# Shaping a nanobody against a bacterial bAvd-like protein

The target is a bacterial bAvd-like domain-containing protein, and the sequence used here may be one domain of it. The site is a mostly helical surface that mixes hydrophobic side chains with polar and charged ones.

Target sequence: MNNDFTQNLPIVQRIYGFYKTFHSYLGKFPKSEKYTLGQTIESNTLKMLEEILLVGNSSIDPSLKKDKLILASSKLDLIKLLIRLSYDIKAIDQKGYIALEEMLQEIGKMLGGWIRSIKV

Starting nanobody: QVQLVESGGGLVQAGGSLRLSCAASGYDLGKDMVGWFRQAPGKEREGVAAMFPLIGLTLYADSVKGRFTISRDKGKNTVYLQMDSLKPEDTATYYCAADVDGSGRIESLQWGQGTQVTVSS

This is the structural model for those sequences.
């Protein structure tokens, strides 16, 4: 018997943790990347979080819920790409990249599981 | 050493109210996620309500929305669960849990020992 809180809380907690960890690295970004690449990562993380919260806090049609979770997953894919780019241009070091990538992979597993659990 | 201690459980008639308290020592409940979970006999533990104090976010399970309210007293380092319009199906052991290590992992939460809530019809 799955309820949305069981799926919602772990994902929100992991996204919140990712944001906090990334924000600590953003303080060290070169100025040229901080307000472009860095801000884009933060903005898309907050947009992904907003989509998750909307799904978890409202009684919406399962098909629409699944569509919004797929949209959140697409933002996660963009964030993964931008974190890799941040490493490639040396805005974050290898330690930061590995830590952030592990968090994003775990969020992806949770989103994938949630999407698969929705019966339409 | 971090300790979470729940209190305020008891026996109450359907339609009644209870307020649970979770007091923390060795950890500031205002830092990361803190929440309430419950487990009825023969059931899996389920989330009830959670708070992310630094961003002012609260989350509720659909089964308790509009009836339960999570809140925090900063001065007492205590989190509350106000439970109104109680139903027999709310009968469970209620646990406080906090993300003490800030990892964002459910499996690494610090748990209290629980307080029993029994709702009679």
């Amino acid at each position: 018997m799955n309820n949305d809180f069981t799926q919602n809380l772990p994902i929100v907690q992991r996204i919140y943790g990712f944001y906090k960890t990334f924000h600590s690295y953003l303080g060290k970004f070169p100025k040229s990347e901080k307000y472009t690449l860095g801000q884009t990562i933060e903005s898309n993380t907050l947009k992904m979080l907003e989509e998750i919260l909307l799904v978890g806090n409202s009684s919406i049609d399962p098909s629409l819920k699944k569509d919004k979770l797929i949209l959140a997953s697409s933002k996660l894919d963009l964030i993964k790409l931008l974190i890799r780019l941040s490493y490639d241009i040396k805005a974050i070091d290898q330690k930061g990249y590995i830590a952030l990538e592990e968090m994003l992979q775990e969020i992806g597993k949770m989103l994938g599981g949630w999407i698969r659990s929705i019966k339409v | 050493q971090v300790q979470l201690v729940e209190s305020g459980g008891g026996l109450v008639q359907a339609g009644g109210s209870l307020r649970l308290s979770c007091a923390a020592s060795g950890y500031d409940l205002g830092k990361d996620m803190v929440g309430w979970f419950r487990q009825a006999p023969g059931k899996e533990r389920e989330g009830v309500a959670a708070m992310f104090p630094l961003i002012g976010l609260t989350l509720y399970a659909d089964s308790v929305k509009g009836r339960f309210t999570i809140s925090r007293d900063k001065g007492k380092n205590t989190v509350y669960l106000q439970m109104d319009s109680l139903k027999p199906e709310d009968t469970a052991t209620y646990y406080c849990a906090a993300d003490v290590d800030g990892s964002g992992r459910i499996e690494s939460l610090q748990w209290g020992q629980g307080t029993q809530v029994t709702v009679s019809s």

Every structure and binding outcome here is predicted, not measured.

Residues are numbered sequentially along each chain, not by an antibody scheme, and all changes are in the nanobody. Of its three binding loops, CDR2 starts out against target Phe5, Leu9, Val12, Tyr16 and Leu53. CDR1 reaches target Lys20, and CDR3 meets target Gln13 and Arg14. Each design is built from the best design so far and compared with it.

## The CDR2 loop

What does p.Phe52His/p.Leu54Phe do?

Result: Computed binding goes down sharply. Binder Phe52 had rested against target Leu9, Val12, Gln13 and Tyr16, while binder Leu54 only grazed that tyrosine. Histidine may be too polar for this patch, but the variant has no reliable pose and the two changes cannot be separated.

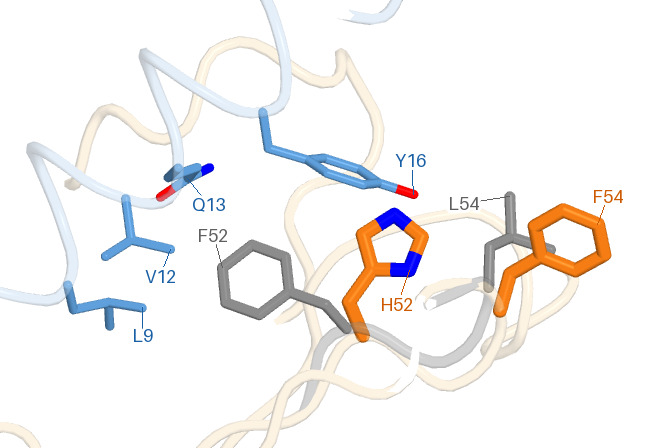
p.Phe52His/p.Leu54Phe laid onto the earlier pose, with old side chains gray, new ones orange, and target Leu9, Val12, Gln13 and Tyr16 blue. Here and below, any dashes link polar atoms that lie close in one sampled model; only those that persist from model to model count as bonds in the text.

How about p.Phe52Tyr/p.Leu109Val?

Result: The design is predicted to bind worse. Its placement is uncertain, but binder Leu109 had only brushed target Gln13, so suspicion falls on position 52. Tyrosine, like histidine, brings a polar group to a largely hydrophobic contact.

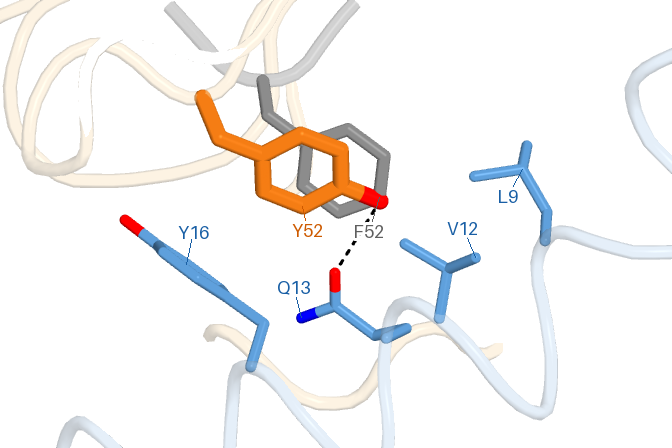
p.Phe52Tyr beside target Leu9, Val12, Gln13 and Tyr16.

What happens with p.Leu54Lys alone?

Result: Predicted affinity is lower. The leucine's light touch on target Tyr16 explains little, and the variant cannot be placed with confidence. A charge may be unwelcome beside that ring.

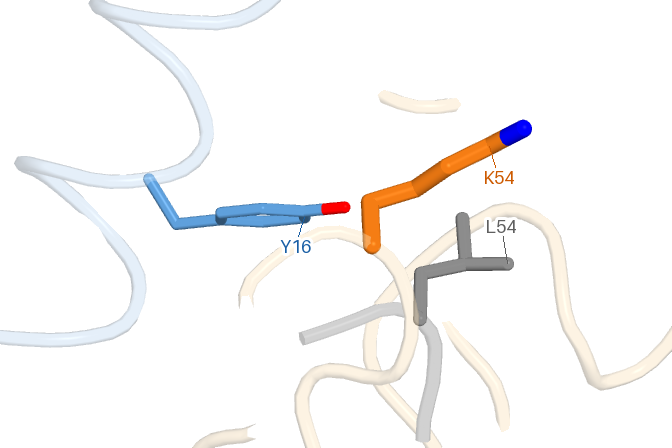
p.Leu54Lys next to target Tyr16.

## CDR3 and the polar patch

How does p.Asp99Gln fare?

Result: Computed binding goes up, and the change is kept. Both side chains hydrogen-bond to target Gln13, so the contacts do not explain the gain. A neutral amide may be easier to bury in this particular pose.

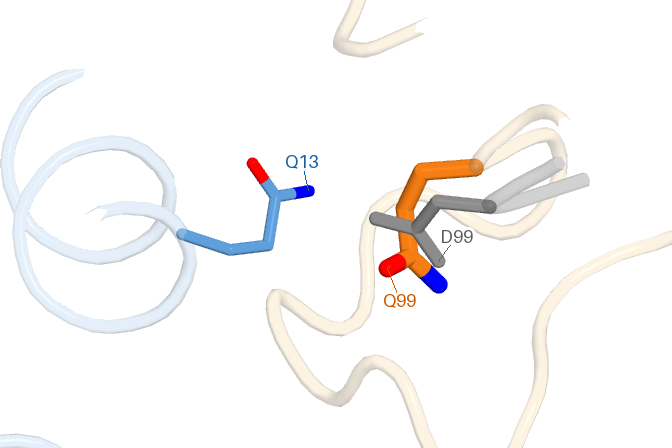
p.Asp99Gln with target Gln13.

What follows from p.Gly56Ser/p.Gln99Asp?

Result: The pair is predicted to destabilize the complex greatly. It undoes the previous gain at target Gln13 and replaces a binder glycine that had no stable contact. That glycine may help CDR2 turn, though there is no dependable pose to check.

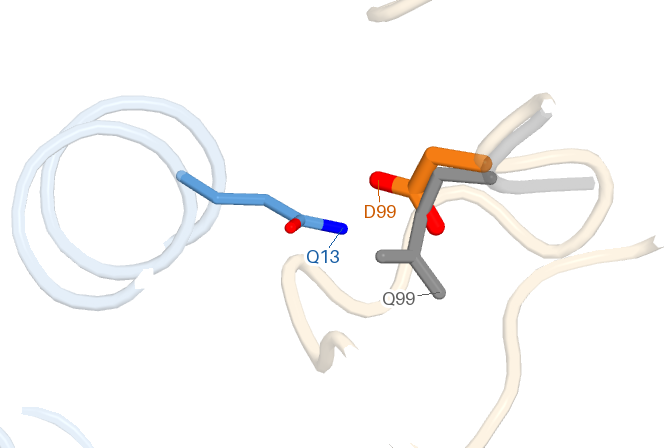
p.Gln99Asp with target Gln13.

And p.Gln99His/p.Glu107Gln?

Result: Predicted affinity is much lower. Binder Gln99 had hydrogen-bonded to target Gln13, and binder Glu107 had formed a salt bridge with target Arg14. Disturbing either could be costly, and no clear binding mode emerges.

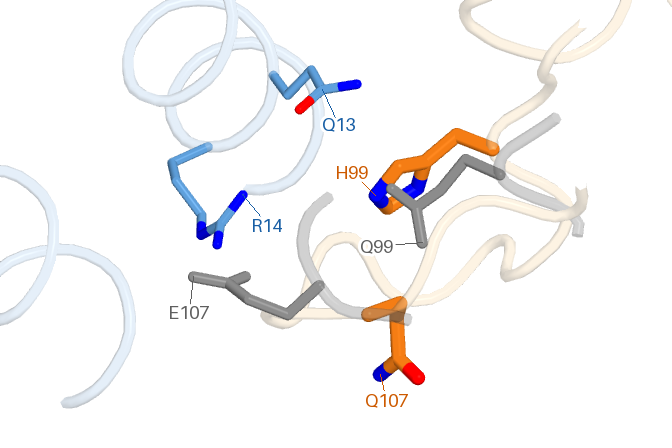
p.Gln99His/p.Glu107Gln near target Gln13 and Arg14.

What is the effect of p.Gly104Asn?

Result: The nanobody is predicted to bind worse. Asparagine keeps the backbone hydrogen bond to target Arg14 and adds packing against target Arg14 and Gly17. However, binder Asp32 and Asp62 lose hydrogen bonds to target Gln13 and Ser58, respectively. The added bulk may nudge the rest of the interface out of line.

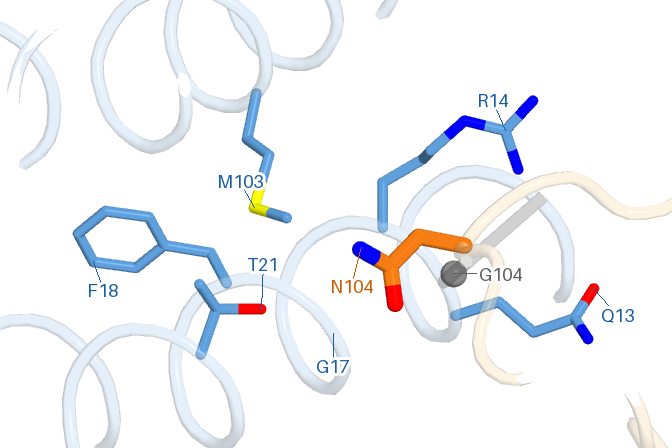
p.Gly104Asn among target Gln13, Arg14, Gly17 and Phe18.

## The hydrophobic face and the loops around it

What comes of p.Leu57Asn/p.Ser103Gly?

Result: Computed binding drops steeply. Binder Leu57 had leaned on target Leu53, whereas binder Ser103 hardly reached target Met103. Losing the leucine pairing is a plausible cause, although the new pose is unresolved.

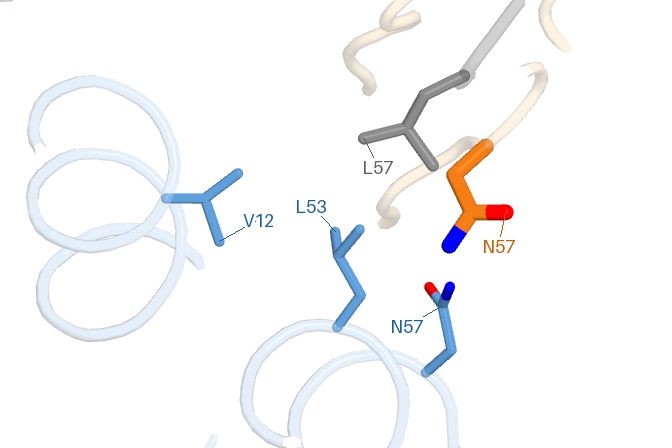
p.Leu57Asn near target Val12, Leu53 and Asn57.

Does p.Ile55Ser make a difference?

Result: The design is predicted to bind far worse. Isoleucine had sat against target Tyr16, and the variant finds no convincing pose. A small polar serine probably cannot cover that aromatic surface.

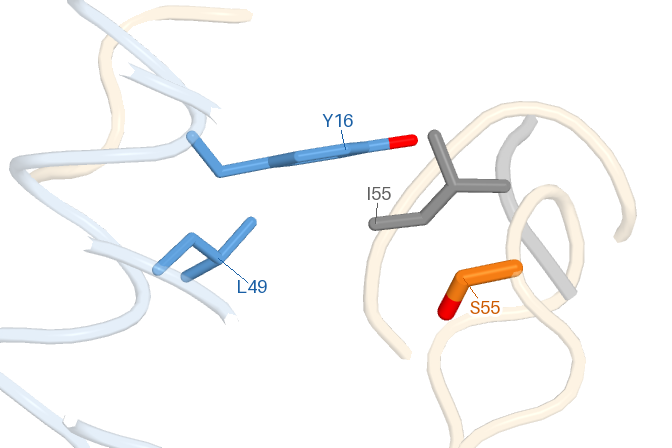
p.Ile55Ser beside target Tyr16 and Leu49.

What about p.Ser103Gly/p.Glu107Asp?

Result: Predicted affinity is lower. Binder position 103 remains a marginal contact, while position 107 loses its salt bridge to target Arg14, perhaps because aspartate is one carbon shorter. Binder Leu54 gains a backbone hydrogen bond, but binder Asp32 and Asp62 again lose hydrogen bonds.

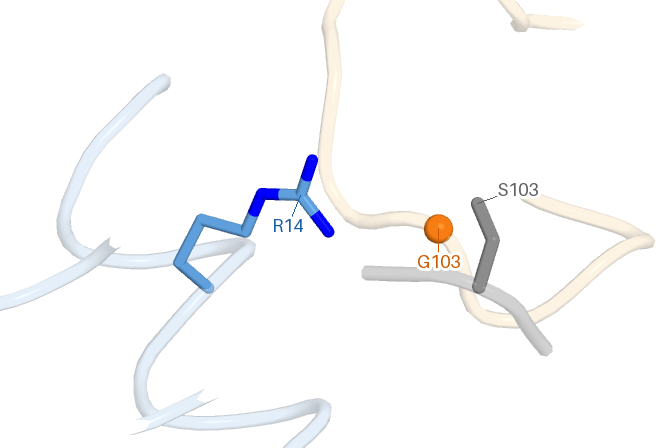
p.Ser103Gly near target Arg14.

How does the complex respond to p.Ala50Trp?

Result: The change is predicted to destabilize it severely. Alanine had fitted against target Phe5. Tryptophan is likely too large for the space, consistent with the lack of a trustworthy pose.

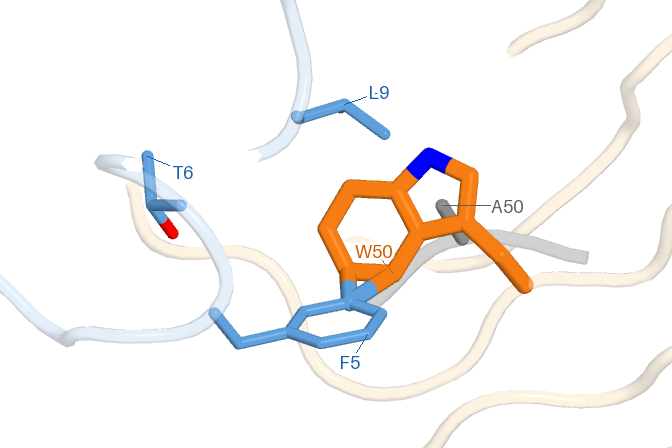
p.Ala50Trp with target Phe5, Thr6 and Leu9.

## CDR1 and its neighbouring loops

What does p.Asp32Asn/p.Gly104Leu bring?

Result: Computed binding goes down a long way. Binder Asp32 had a salt bridge to target Lys20 and a hydrogen bond to target Gln13, while binder Gly104 bonded to target Arg14 through the backbone. With the pose uncertain, lost charge and added bulk are both possible causes.

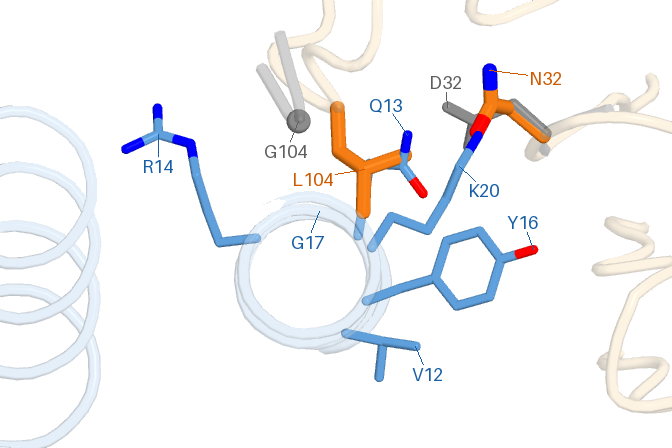
p.Asp32Asn/p.Gly104Leu laid onto the earlier pose, near target Gln13, Arg14, Gly17 and Lys20.

Where does p.Lys31Asp/p.Ala50Leu lead?

Result: Predicted affinity is higher, and both changes carry forward. The pose shifts, and the backbone hydrogen bond at binder position 31 moves from target Lys20 to Tyr16. Binder Leu50 maintains the contact with target Phe5. Binder Met33 and Leu54 gain contacts around target Tyr16 and Tyr19, while binder Phe52 lets go of target Leu9 and Gln13, and binder Asp32 loses its bond to that glutamine.

Leucine may fill a space that tryptophan overfills, and aspartate may suit the positive charge of target Lys20. Neither change can be credited alone.

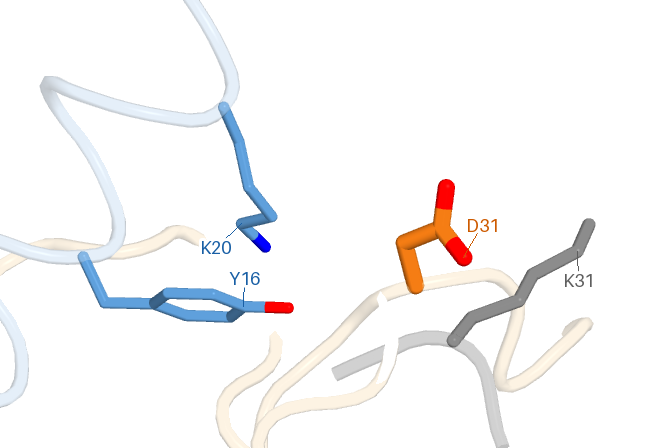
p.Lys31Asp beside target Tyr16 and Lys20.

How does p.Asp31Tyr/p.Leu59Trp compare?

Result: It is predicted to bind much worse. Binder Trp59 still touches target Phe5 and Leu53, adding contact with target Asn57 and a hydrogen bond to the backbone of target Leu53. But binder position 31 loses its bond to target Tyr16, and binder Leu54 loses its hold on target Tyr16 and Tyr19. Gains at one end of the site apparently fail to repay losses at the other.

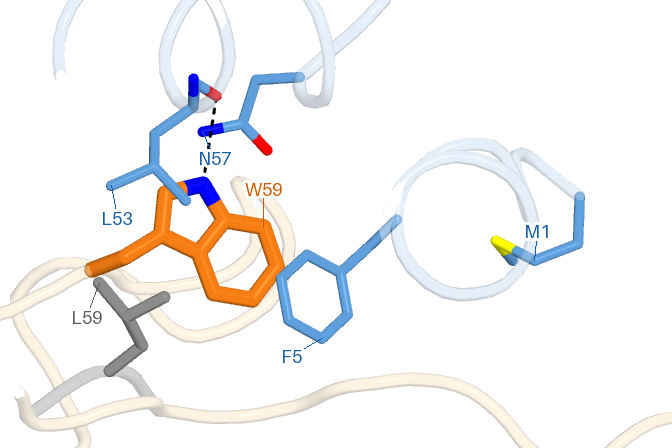
p.Leu59Trp among target Met1, Phe5, Leu53 and Asn57.

## The centre and rim of the interface

What happens with p.Ile55Trp/p.Ser108His?

Result: Computed binding is about the same, and the pair is not kept. Tryptophan retains isoleucine's contacts with target Tyr16, Tyr19 and Leu46 and adds target Ile15 and Leu49. Packing against target Leu9 and His23 is lost elsewhere, possibly cancelling any benefit. Binder position 108 has no lasting contact either way.

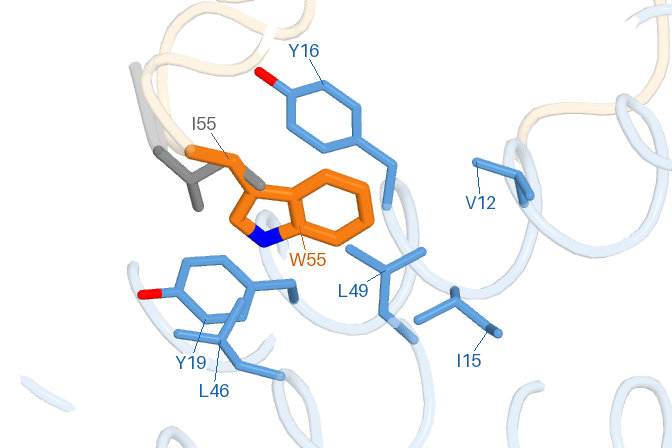
p.Ile55Trp with target Ile15, Tyr16, Tyr19, Leu46 and Leu49.

What is the outcome of p.Leu29Phe/p.Gln99Asp?

Result: The pair is predicted to stabilize the complex and is retained. In the shifted pose, binder Gln99 had only skimmed the target. Aspartate restores the hydrogen bond to target Gln13, and binder Arg105 gains a salt bridge to target Glu106. Binder position 29 makes no steady contact before or after, though it could shape CDR1. The preference at position 99 seems to depend on its surroundings.

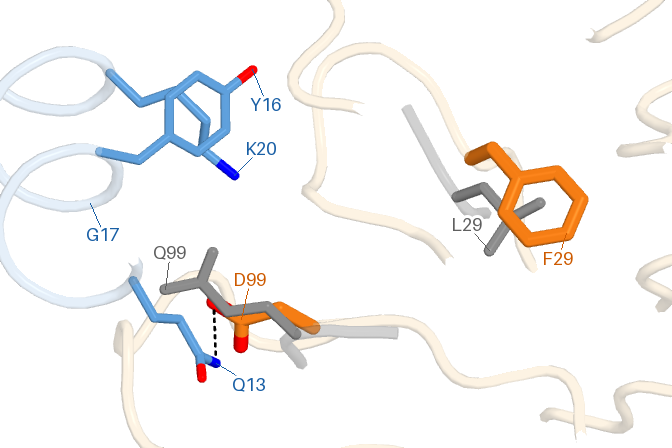
p.Leu29Phe/p.Gln99Asp with target Gln13, Tyr16, Gly17 and Lys20.

And p.Arg105Lys/p.Ile106Pro?

Result: Predicted affinity is essentially unchanged, so the best design so far stands. Lysine stays against target Arg14 but lacks the salt bridge to target Glu106. Proline gives up packing against target Leu9 and a backbone bond to target Gln13. Binder Leu109 now meets that glutamine, but the contacts do not fully explain the tolerance.

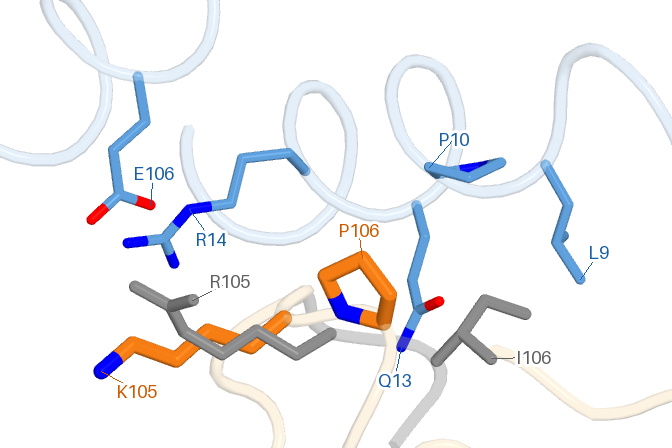
p.Arg105Lys/p.Ile106Pro near target Leu9, Pro10, Gln13, Arg14 and Glu106.

What does p.Asp28Thr/p.Ser108Asp do?

Result: The design is predicted to bind better, and both changes stay. Neither position touches the target consistently, before or after, so direct contacts offer no explanation. Loop shape or longer-range electrostatics may be involved.

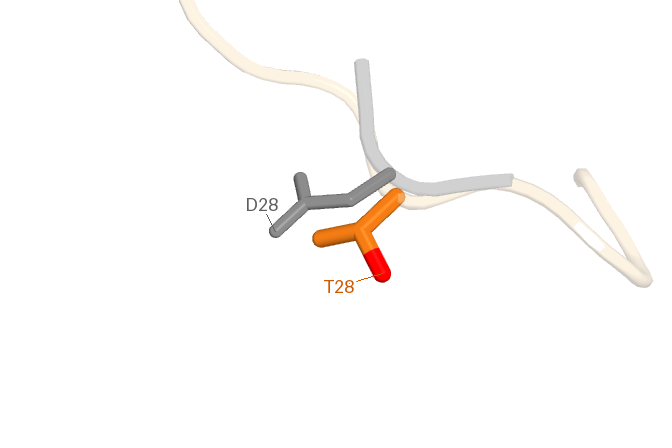
p.Asp28Thr, with no target residue close enough to draw.

## The whole interface

The best design overall carries p.Asp28Thr/p.Leu29Phe/p.Lys31Asp/p.Ala50Leu/p.Ser108Asp, with position 99 back at its original aspartate. Its predicted affinity is far higher than that of the starting nanobody.

Final nanobody: QVQLVESGGGLVQAGGSLRLSCAASGYTFGDDMVGWFRQAPGKEREGVALMFPLIGLTLYADSVKGRFTISRDKGKNTVYLQMDSLKPEDTATYYCAADVDGSGRIEDLQWGQGTQVTVSS

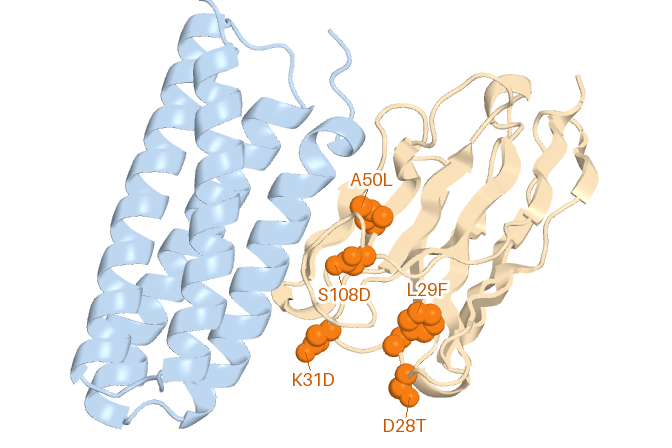
The final complex, with the target pale blue, the binder pale orange and side chains that differ from the start as orange spheres.

The predictions favor a hydrophobic CDR2 spread across this target's helices. Binder Leu50, Leu57 and Leu59 cover target Phe5, Leu9 and Leu53, while binder Phe52, Leu54 and Ile55 gather around target Tyr16.

Beside that core, they favor polar partners: binder Asp32 for target Lys20, binder Asp99 for target Gln13 in the final pose, and a compact glycine at binder position 104, whose backbone bonds to target Arg14. The changes at binder positions 28, 29, 31, 50 and 108 each arrived in a pair, so their individual value is unknown.

The predictions argue against polar replacements at binder positions 54 and 55 and, less certainly, at 52 and 57. They also disfavor tryptophan at 50, added bulk at 104 and, in paired changes, replacing Glu107. Extra local contacts are a poor guide here, because the larger side chains that gain them can cost contacts elsewhere on the site.